Designing a minibinder against a Stappiaceae phage tail assembly protein

The chemical problem at this site is how to cover a largely helical surface where methionines, leucines and phenylalanines lie among acidic and other polar side chains. A binder has to bury the greasy parts without leaving nearby polar groups short of water or partners. The target is a phage tail assembly protein from Stappiaceae, possibly a single domain of it. All structures and binding effects here are computed rather than measured, so they may be mistaken.

Target sequence: MAKPKSKDVKLEFPVEHDGREISVLTIRRMRAGDSLIAEGVESQAEAGFALLAELAGQPIEVIKALDLDDFAAASEAMASQMGKQSRALMKAMKQSDEAASPGGI

Starting binder, 82 residues: SALARLKQTHHRPSFEIFLVKFVLTAKLLAAEGRAARAGEGEKKEKEKEEEKAARLRRLIAKAERMERELEEEFNRQAPLLQ

The two are predicted to dock like this:
């Protein structure tokens, strides 16, 4: 199957902003220049919110208003758009954790 | 080699680790929220979410260690790139 250019995240808890109800976030593919968003912000947390807002095409206030489950889903969608190196790093870290502490305890 | 790549790209590997840390933190907050919302009759689900949170905290700590190690390596090499 062809890879989609973006990922839709249906919000379990829609957000109201400026009189509009937002029930779906559409997360676009990350571009090389998006890393500059993080360089312009001192706080890593704020940089992450700004990046997610940019990819979703939404004001940062919408991202800050997300339910925590929806925030995690949106962040996962952003993760699926990460570059090859970032995805490989995430996978390697998960494998190391399984070896060191097999789940289920 | 790796030194030549650093000279040519000006890329800091910290952005990749930053993204990983941000995503792991988002998942941690969600797991903690679900654990906090678990009622008395949902003890098994609460324990499941707490275990998930514990794994996520370990992964975040590992990412932070890797970030420090990469920054130290980058700073050690910076004088050599001039």
């Amino acid at each position: 199957m062809a890879k989609p250019k973006s990922k839709d995240v249906k919000l379990e808890f829609p957000v109201e902003h400026d009189g509009r109800e937002i029930s779906v976030l559409t997360i676009r593919r990350m571009r090389a220049g998006d890393s500059l968003i993080a360089e312009g912000v001192e706080s890593q947390a704020e940089a992450g919110f700004a990046l997610l807002a940019e990819l979703a095409g939404q004001p940062i206030e919408v991202i800050k208003a997300l339910d925590l489950d929806d925030f995690a889903a949106a962040s996962e969608a952003m993760a699926s758009q990460m570059g090859k190196q970032s995805r490989a790093l995430m996978k390697a870290m998960k494998q190391s954790d399984e070896a060191a502490s097999p789940g289920g305890i | 080699s790796a030194l030549a790549r650093l000279k040519q790209t000006h890329h800091r590997p910290s952005f990749e680790i930053f993204l990983v840390k941000f995503v792991l933190t988002a998942k941690l907050l969600a797991a903690e929220g679900r654990a906090a919302r678990a009622g008395e009759g949902e003890k098994k689900e609460k324990e499941k979410e707490e275990e998930k949170a514990a794994r996520l905290r370990r992964l975040i700590a590992k990412a932070e260690r890797m970030e420090r190690e990469l920054e130290e390596e980058f700073n050690r090499q910076a004088p050599l790139l001039q």

Mutations always refer to the binder, and each round is compared with the running best.

Round 1. The mutation p.Leu24Phe replaces a first-helix leucine that rests against target Met90. Predicted affinity rises, and this becomes the running best. Phe24 keeps Met90 and also reaches target Met93 and Lys94, probably because its broad ring covers more of the nonpolar surface these long side chains offer.

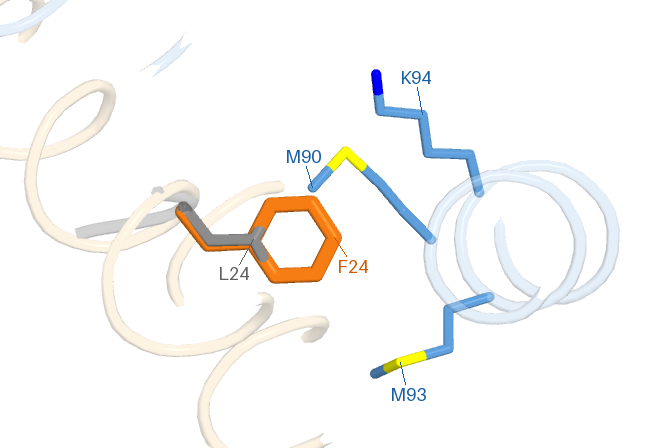
The p.Leu24Phe mutation beside target Met90, Met93 and Lys94, with the old side chain gray, the new one orange and target residues blue. Here and below, any dashes link polar atoms that lie close in one sampled model; the text counts only contacts that most of the models share.

Round 2. Phe18, also in the first helix, lies against target Gln44 and Ala47, and p.Phe18Gln makes it polar. The design scores about level with the running best and is not kept. Gln18 holds on to Gln44 but loses Ala47, suggesting that the ring contributes little.

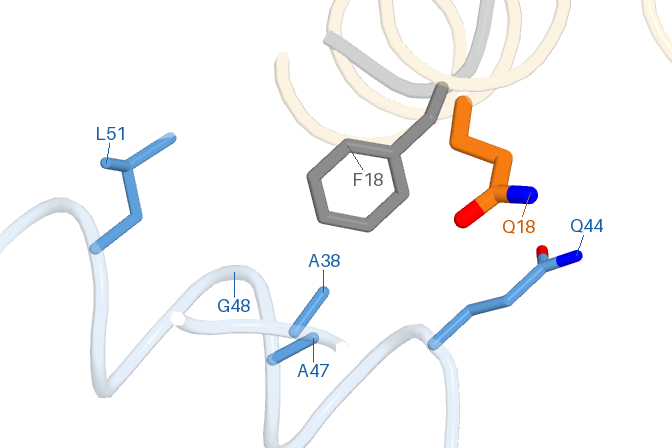
Position 18 with p.Phe18Gln, near target Gln44, Ala47 and Gly48.

Round 3. With p.Phe18Met, the same ring on target Gln44 and Ala47 gives way to a flexible nonpolar chain. Predicted affinity is essentially unchanged, so Phe18 stays. Methionine also touches only Gln44, another sign that aromaticity is dispensable here.

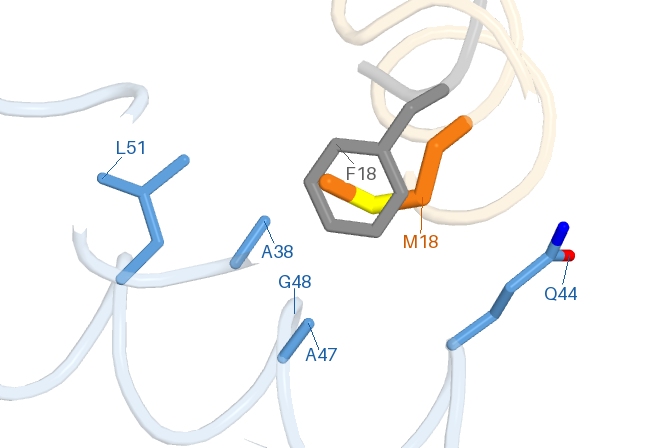
Position 18 with p.Phe18Met, near target Gln44, Ala47 and Leu51.

Round 4. This round combines p.Phe18Tyr, p.Leu19Ala and p.Phe24Asn. Phe18 contacts target Gln44 and Ala47, Leu19 contacts Met30 and Met82, and Phe24 covers Met90, Met93 and Lys94. The design scores far below the running best, and no reliable bound arrangement emerges. Stripping nonpolar bulk from both methionine patches is a plausible cause, but the mutations cannot be separated.

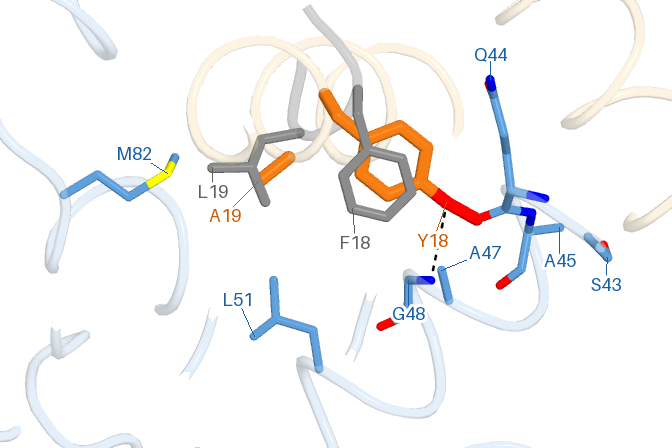
The sites of p.Phe18Tyr and p.Leu19Ala, with target Gln44, Ala47 and Met82.

Round 5. Next come p.Ala26Lys, p.Lys27Glu and p.Arg34Thr. Ala26 sits against target Phe71, Lys27 pairs with target Glu76 while lying near the like-charged Lys94, and Arg34 pairs with target Asp69. The predicted effect is strongly negative, and the binder's placement becomes uncertain. Possible reasons include a lysine crowding Phe71, a glutamate repelling Glu76, and the loss of the salt bridges.

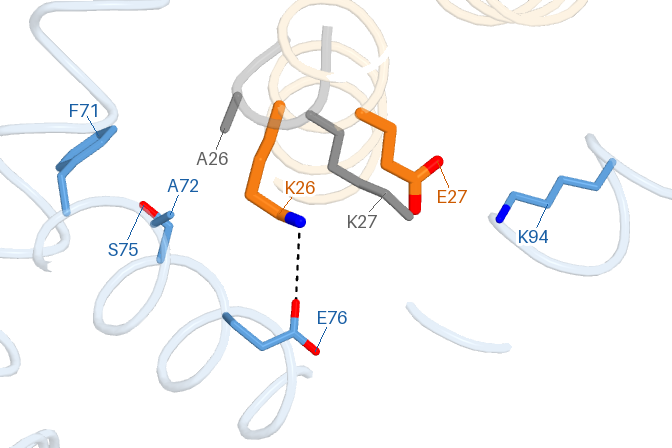
The sites of p.Ala26Lys and p.Lys27Glu, with target Phe71, Glu76 and Lys94.

Round 6. The mutations p.Arg12Ile and p.Glu16Tyr alter an arginine that grazes target Glu39 and a glutamate lying on target Gln85 and Ser86. Predicted binding hardly moves, and neither is retained. Ile12 finds no lasting partner and Tyr16 meets the same residues as the glutamate, so extra hydrophobicity seems to buy nothing at this polar edge.

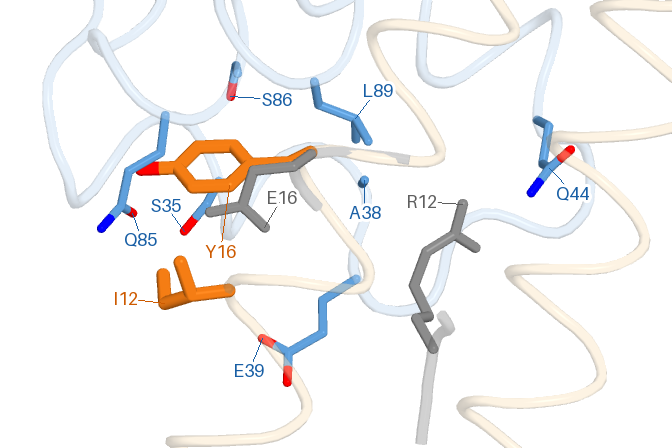
The p.Arg12Ile and p.Glu16Tyr mutations near target Glu39, Gln85 and Ser86.

Round 7. Here p.Pro13Gln is paired with p.Phe18Met. Pro13 only brushes target Gln44, while Phe18 lies on Gln44 and Ala47. The design is predicted to bind more tightly, and both mutations carry forward. Gln13 has no stable target contact and Met18 touches just Gln44, so the contacts do not explain the gain. Since p.Phe18Met alone was neutral, p.Pro13Gln or the combination is implicated, perhaps because removing proline steadies the helix.

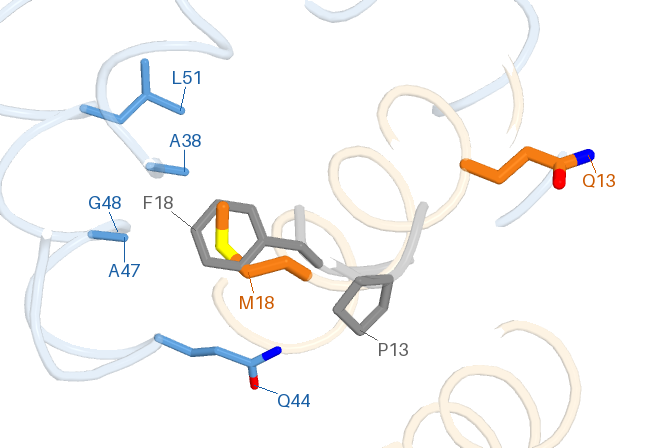
The p.Pro13Gln and p.Phe18Met mutations near target Gln44 and Ala47.

Round 8. Phe22 nestles among target Gly48, Phe49, Phe71 and Met78, and Arg58 in the second helix forms a salt bridge with target Asp97. Applying p.Phe22Tyr and p.Arg58Trp makes the modelled interface deteriorate sharply. Tyr22 hydrogen bonds to the Gly48 backbone but loses Phe49, while Trp58 merely leans on Asp97. A hydroxyl may fit poorly in this nonpolar pocket, though the missing charge pair could also matter.

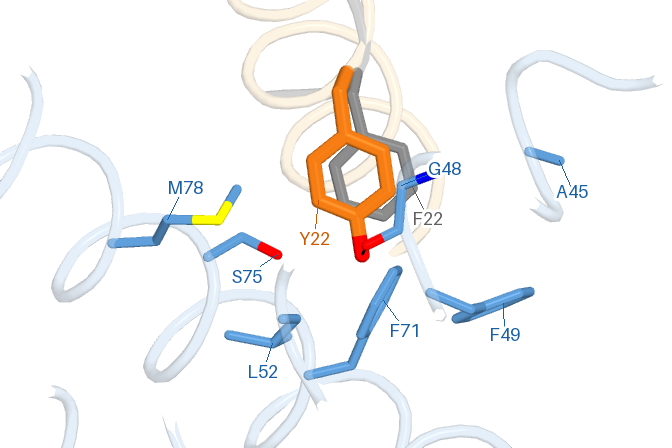
The p.Phe22Tyr mutation among target Gly48, Phe49, Phe71 and Met78.

Round 9. On its own, p.Phe22Leu swaps the ring contacting target Gly48, Phe49, Phe71 and Met78 for a smaller, branched group. Predicted affinity falls steeply. Leu22 keeps the other partners but no longer reaches Phe49. Being greasy is apparently insufficient: the pocket seems to need phenylalanine's length and flat shape.

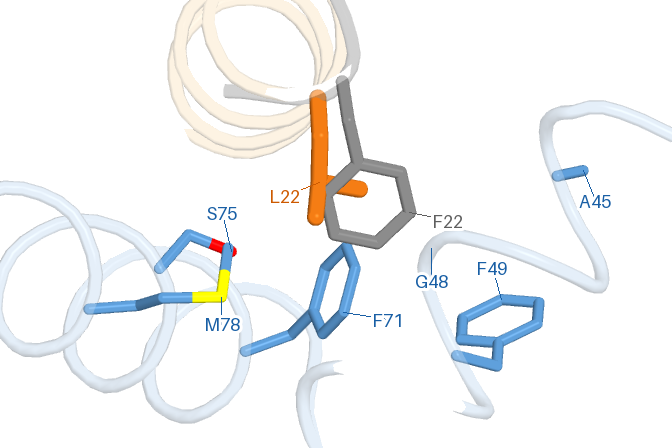
The p.Phe22Leu mutation among target Gly48, Phe49, Phe71 and Met78.

Round 10. The pair p.Met18Gly and p.Val23Thr changes a methionine on target Gln44 and a valine on target Ser75, Ala79 and Met90. The result scores below the running best. Gly18 scarcely reaches Gln44, while Thr23 keeps valine's neighbors. Glycine may loosen the helix, or threonine's hydroxyl may be costly to bury.

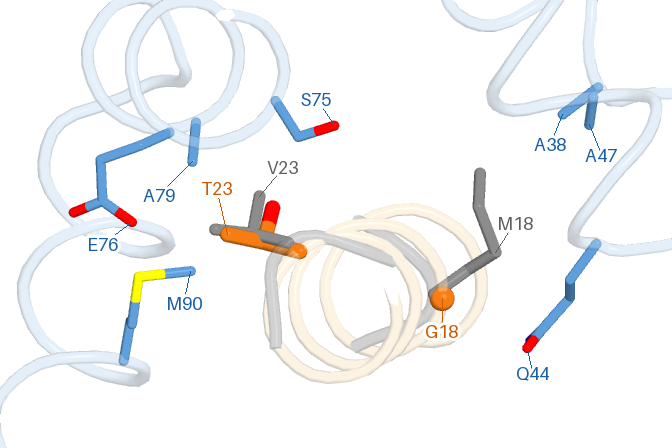
The p.Met18Gly and p.Val23Thr mutations with target Gln44, Ser75, Ala79 and Met90.

Round 11. Leu29 contacts target Leu68, and Arg58 pairs with target Asp97. With p.Leu29Val and p.Arg58His, the design is predicted to bind more weakly. Val29 still touches Leu68, and His58 offers Asp97 a hydrogen bond in place of the salt bridge. Either thinner packing or the loss of a full positive charge could be responsible.

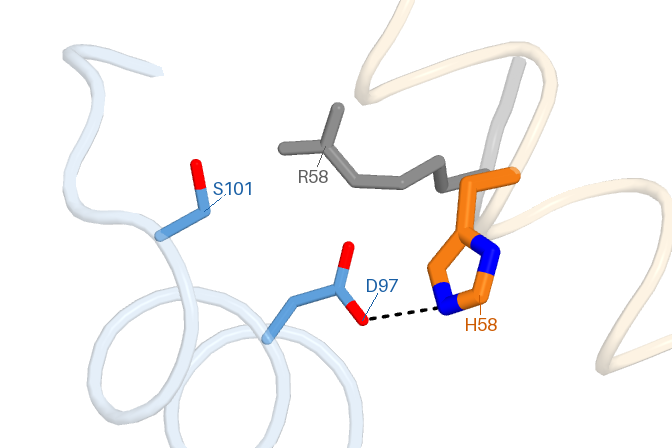
The p.Arg58His mutation beside target Asp97 and Ser101.

Round 12. The mutations are p.Glu16Arg, p.Phe22Val and p.Arg58Pro. Glu16 skims target Gln85 and Ser86, Phe22 fills the pocket by target Phe49 and Phe71, and Arg58 pairs with target Asp97. The design scores far below the running best, with no trustworthy binding geometry. Valine probably underfills the pocket, in keeping with round 9, and proline may also disrupt the second helix.

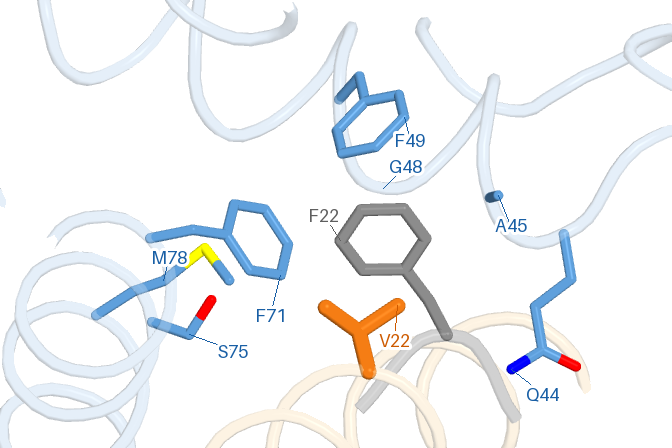
The site of p.Phe22Val, with target Gly48, Phe49, Phe71 and Met78.

Round 13. The mutation p.Glu16Asp shortens an acid that makes only glancing contact with target Gln85 and Ser86. The predicted effect is neutral, so Glu16 remains. Asp16 gains a hydrogen bond to Ser86, which may do little more than replace one to water.

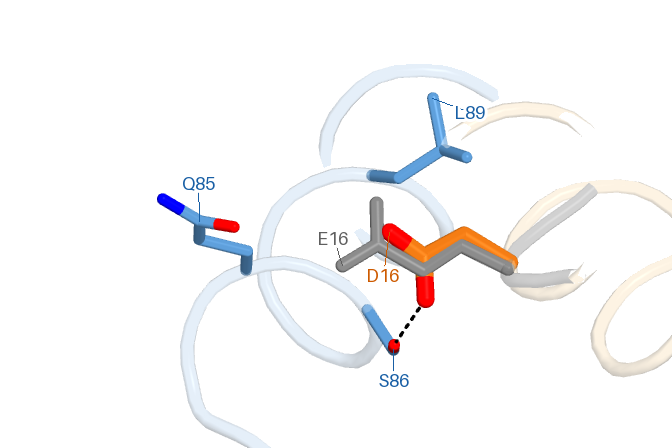
The p.Glu16Asp mutation near target Gln85, Ser86 and Leu89.

Round 14. In the second helix, p.Lys62Ala and p.Glu67Gln are tried together. Lys62 lies along target Met93 and hydrogen bonds to Ser96, while Glu67 hydrogen bonds to target Gln44. Predicted affinity holds steady, and the running best stands. Ala62 loses Ser96 and most of its contact with Met93, whereas Gln67 preserves the bond to Gln44. Neither original charge appears essential.

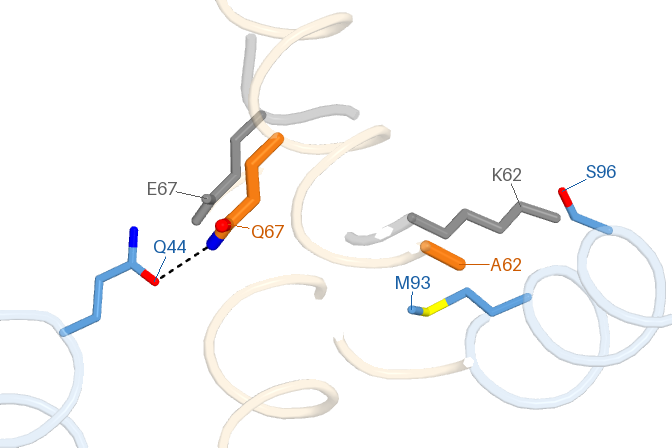
The p.Lys62Ala and p.Glu67Gln mutations with target Gln44, Met93 and Ser96.

Round 15. Leu19 touches target Met30, Leu51 and Met82, and Arg34 pairs with target Asp69. The variant carrying p.Leu19Glu and p.Arg34Tyr scores roughly the same as the running best and is set aside. The binder shifts, with Glu19 leaving Leu51 and hydrogen bonding to target Ser86 and the Gly83 backbone. Tyr34 hydrogen bonds to Asp69 and rests on target Leu68 and Ala72. These new contacts may offset those lost.

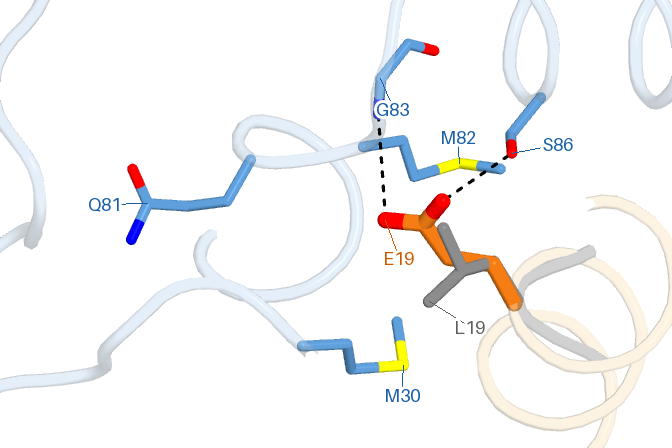
The p.Leu19Glu mutation near target Met30, Met82, Gly83 and Ser86, with the old binder laid onto the new pose.

Round 16. Now p.Leu19Val shortens the leucine on target Met30, Leu51 and Met82, while p.Lys62Arg replaces the lysine on target Met93 and Ser96. The modelled interface is about as good as before, and neither is adopted. Val19 retains only Met82, and Arg62 keeps lysine's contacts while adding a hydrogen bond to the Met93 backbone. Both positions look tolerant, although opposing effects could cancel.

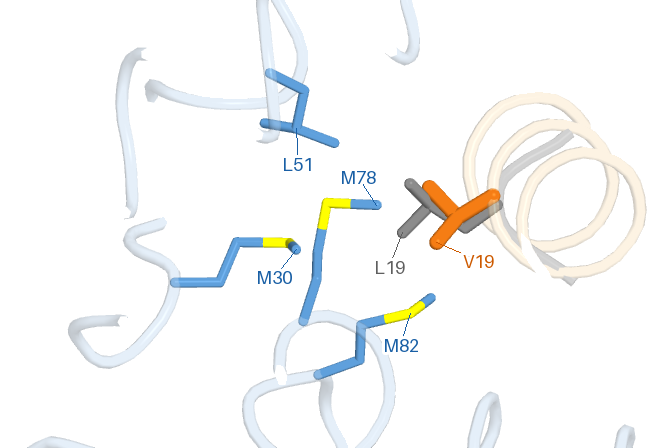
The p.Leu19Val mutation near target Met30, Leu51 and Met82.

Round 17. This round brings p.Val23Ile, p.Lys27Gln and p.Ala63Leu. Val23 contacts target Ser75, Ala79 and Met90, Lys27 pairs with target Glu76 close to Lys94, and Ala63 just reaches target Met93. The modelled interface improves, and all three join the running best. Ile23 trades Met90 for Met82, Gln27 hydrogen bonds to target Ser75 and the Ala72 backbone, and Leu63 settles onto Met93. Fuller packing and relief of repulsion from Lys94 may outweigh the lost salt bridge, but no mutation can be credited individually.

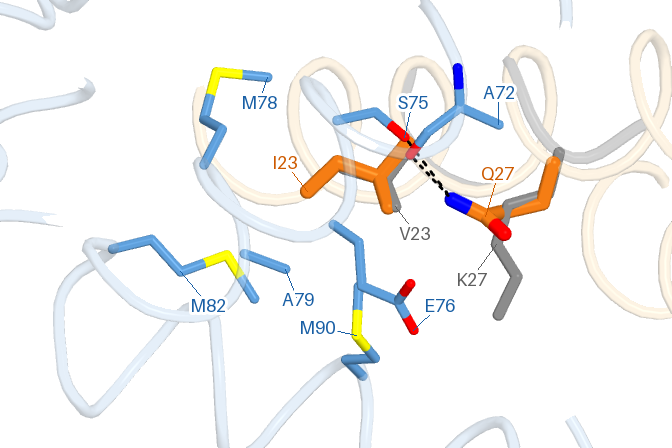
The p.Val23Ile and p.Lys27Gln mutations with target Ala72, Ser75, Glu76, Ala79 and Met82.

Round 18. Ile23 sits on target Ser75, Ala79 and Met82, and Phe24 on target Met90, Met93 and Lys94. With p.Ile23Leu and p.Phe24Trp, predicted affinity falls a long way. Leu23 exchanges Met82 for Glu76, and Trp24 keeps the same partners. Binder Val20 also loses target Leu89, and binder Gln27 loses its bond to Ser75. Different branching or an oversized ring may disturb the fit of the helix.

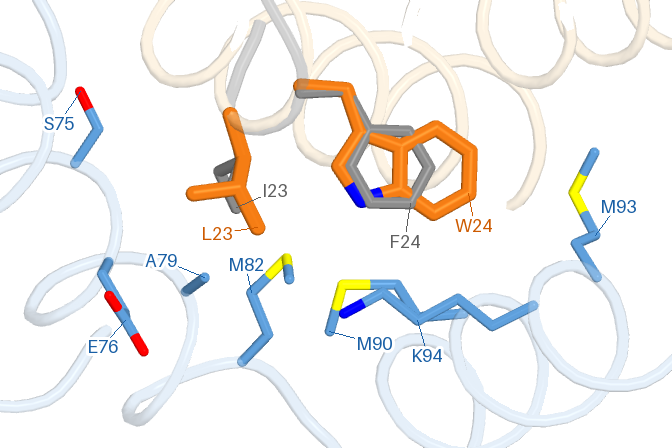
The p.Ile23Leu and p.Phe24Trp mutations with target Glu76, Met82, Met90 and Met93.

Round 19. The mutation p.Glu16Asp returns on the updated binder, where Glu16 rests on target Gln85. Predicted affinity shows no real change, and the glutamate stays. Asp16 again hydrogen bonds to target Ser86, apparently an even trade.

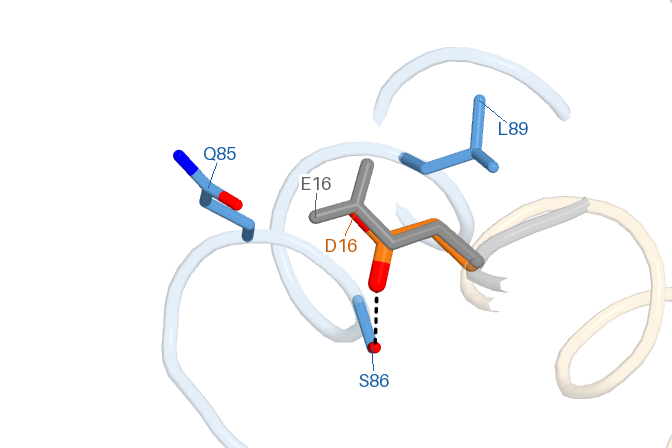
The p.Glu16Asp mutation beside target Gln85 and Ser86.

The overall best is the round 17 design, carrying p.Pro13Gln, p.Phe18Met, p.Val23Ile, p.Phe24Leu's reverse (that is, p.Leu24Phe), p.Lys27Gln and p.Ala63Leu. It scores far above the start, and its interface is predicted with confidence.

Final sequence: SALARLKQTHHRQSFEIMLVKFIFTAQLLAAEGRAARAGEGEKKEKEKEEEKAARLRRLIAKLERMERELEEEFNRQAPLLQ

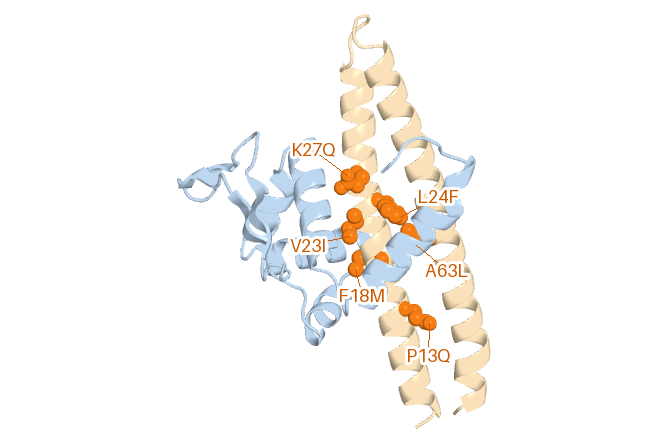
The whole final complex, with the target pale blue, the binder pale orange and side chains that differ from the start as orange spheres.

For this target, the predictions favor a closely fitted nonpolar face on the binder's first helix. The clearest preferences are Phe22 in the pocket of target Gly48, Phe49, Phe71 and Met78, and Phe24 across target Met90, Met93 and Lys94. With support only as a group, they also favor Ile23 by target Ala79 and Met82, neutral Gln27 by target Ser75, and Leu63 on target Met93. Small Ala26 against target Phe71, Leu29 on target Leu68 and Arg58 opposite target Asp97 are worth keeping, though none was changed alone. Binder positions 12, 16, 18, 19, 62 and 67 allow some variety, and extra hydrogen bonds at the edge bring no clear predicted benefit.

Above all, the predictions argue against shrinking Phe22. Evidence from combined mutations also counts against tyrosine at 22, leucine at 23 together with tryptophan at 24, an acid at 27 facing target Glu76, and proline or glycine within the binding helices.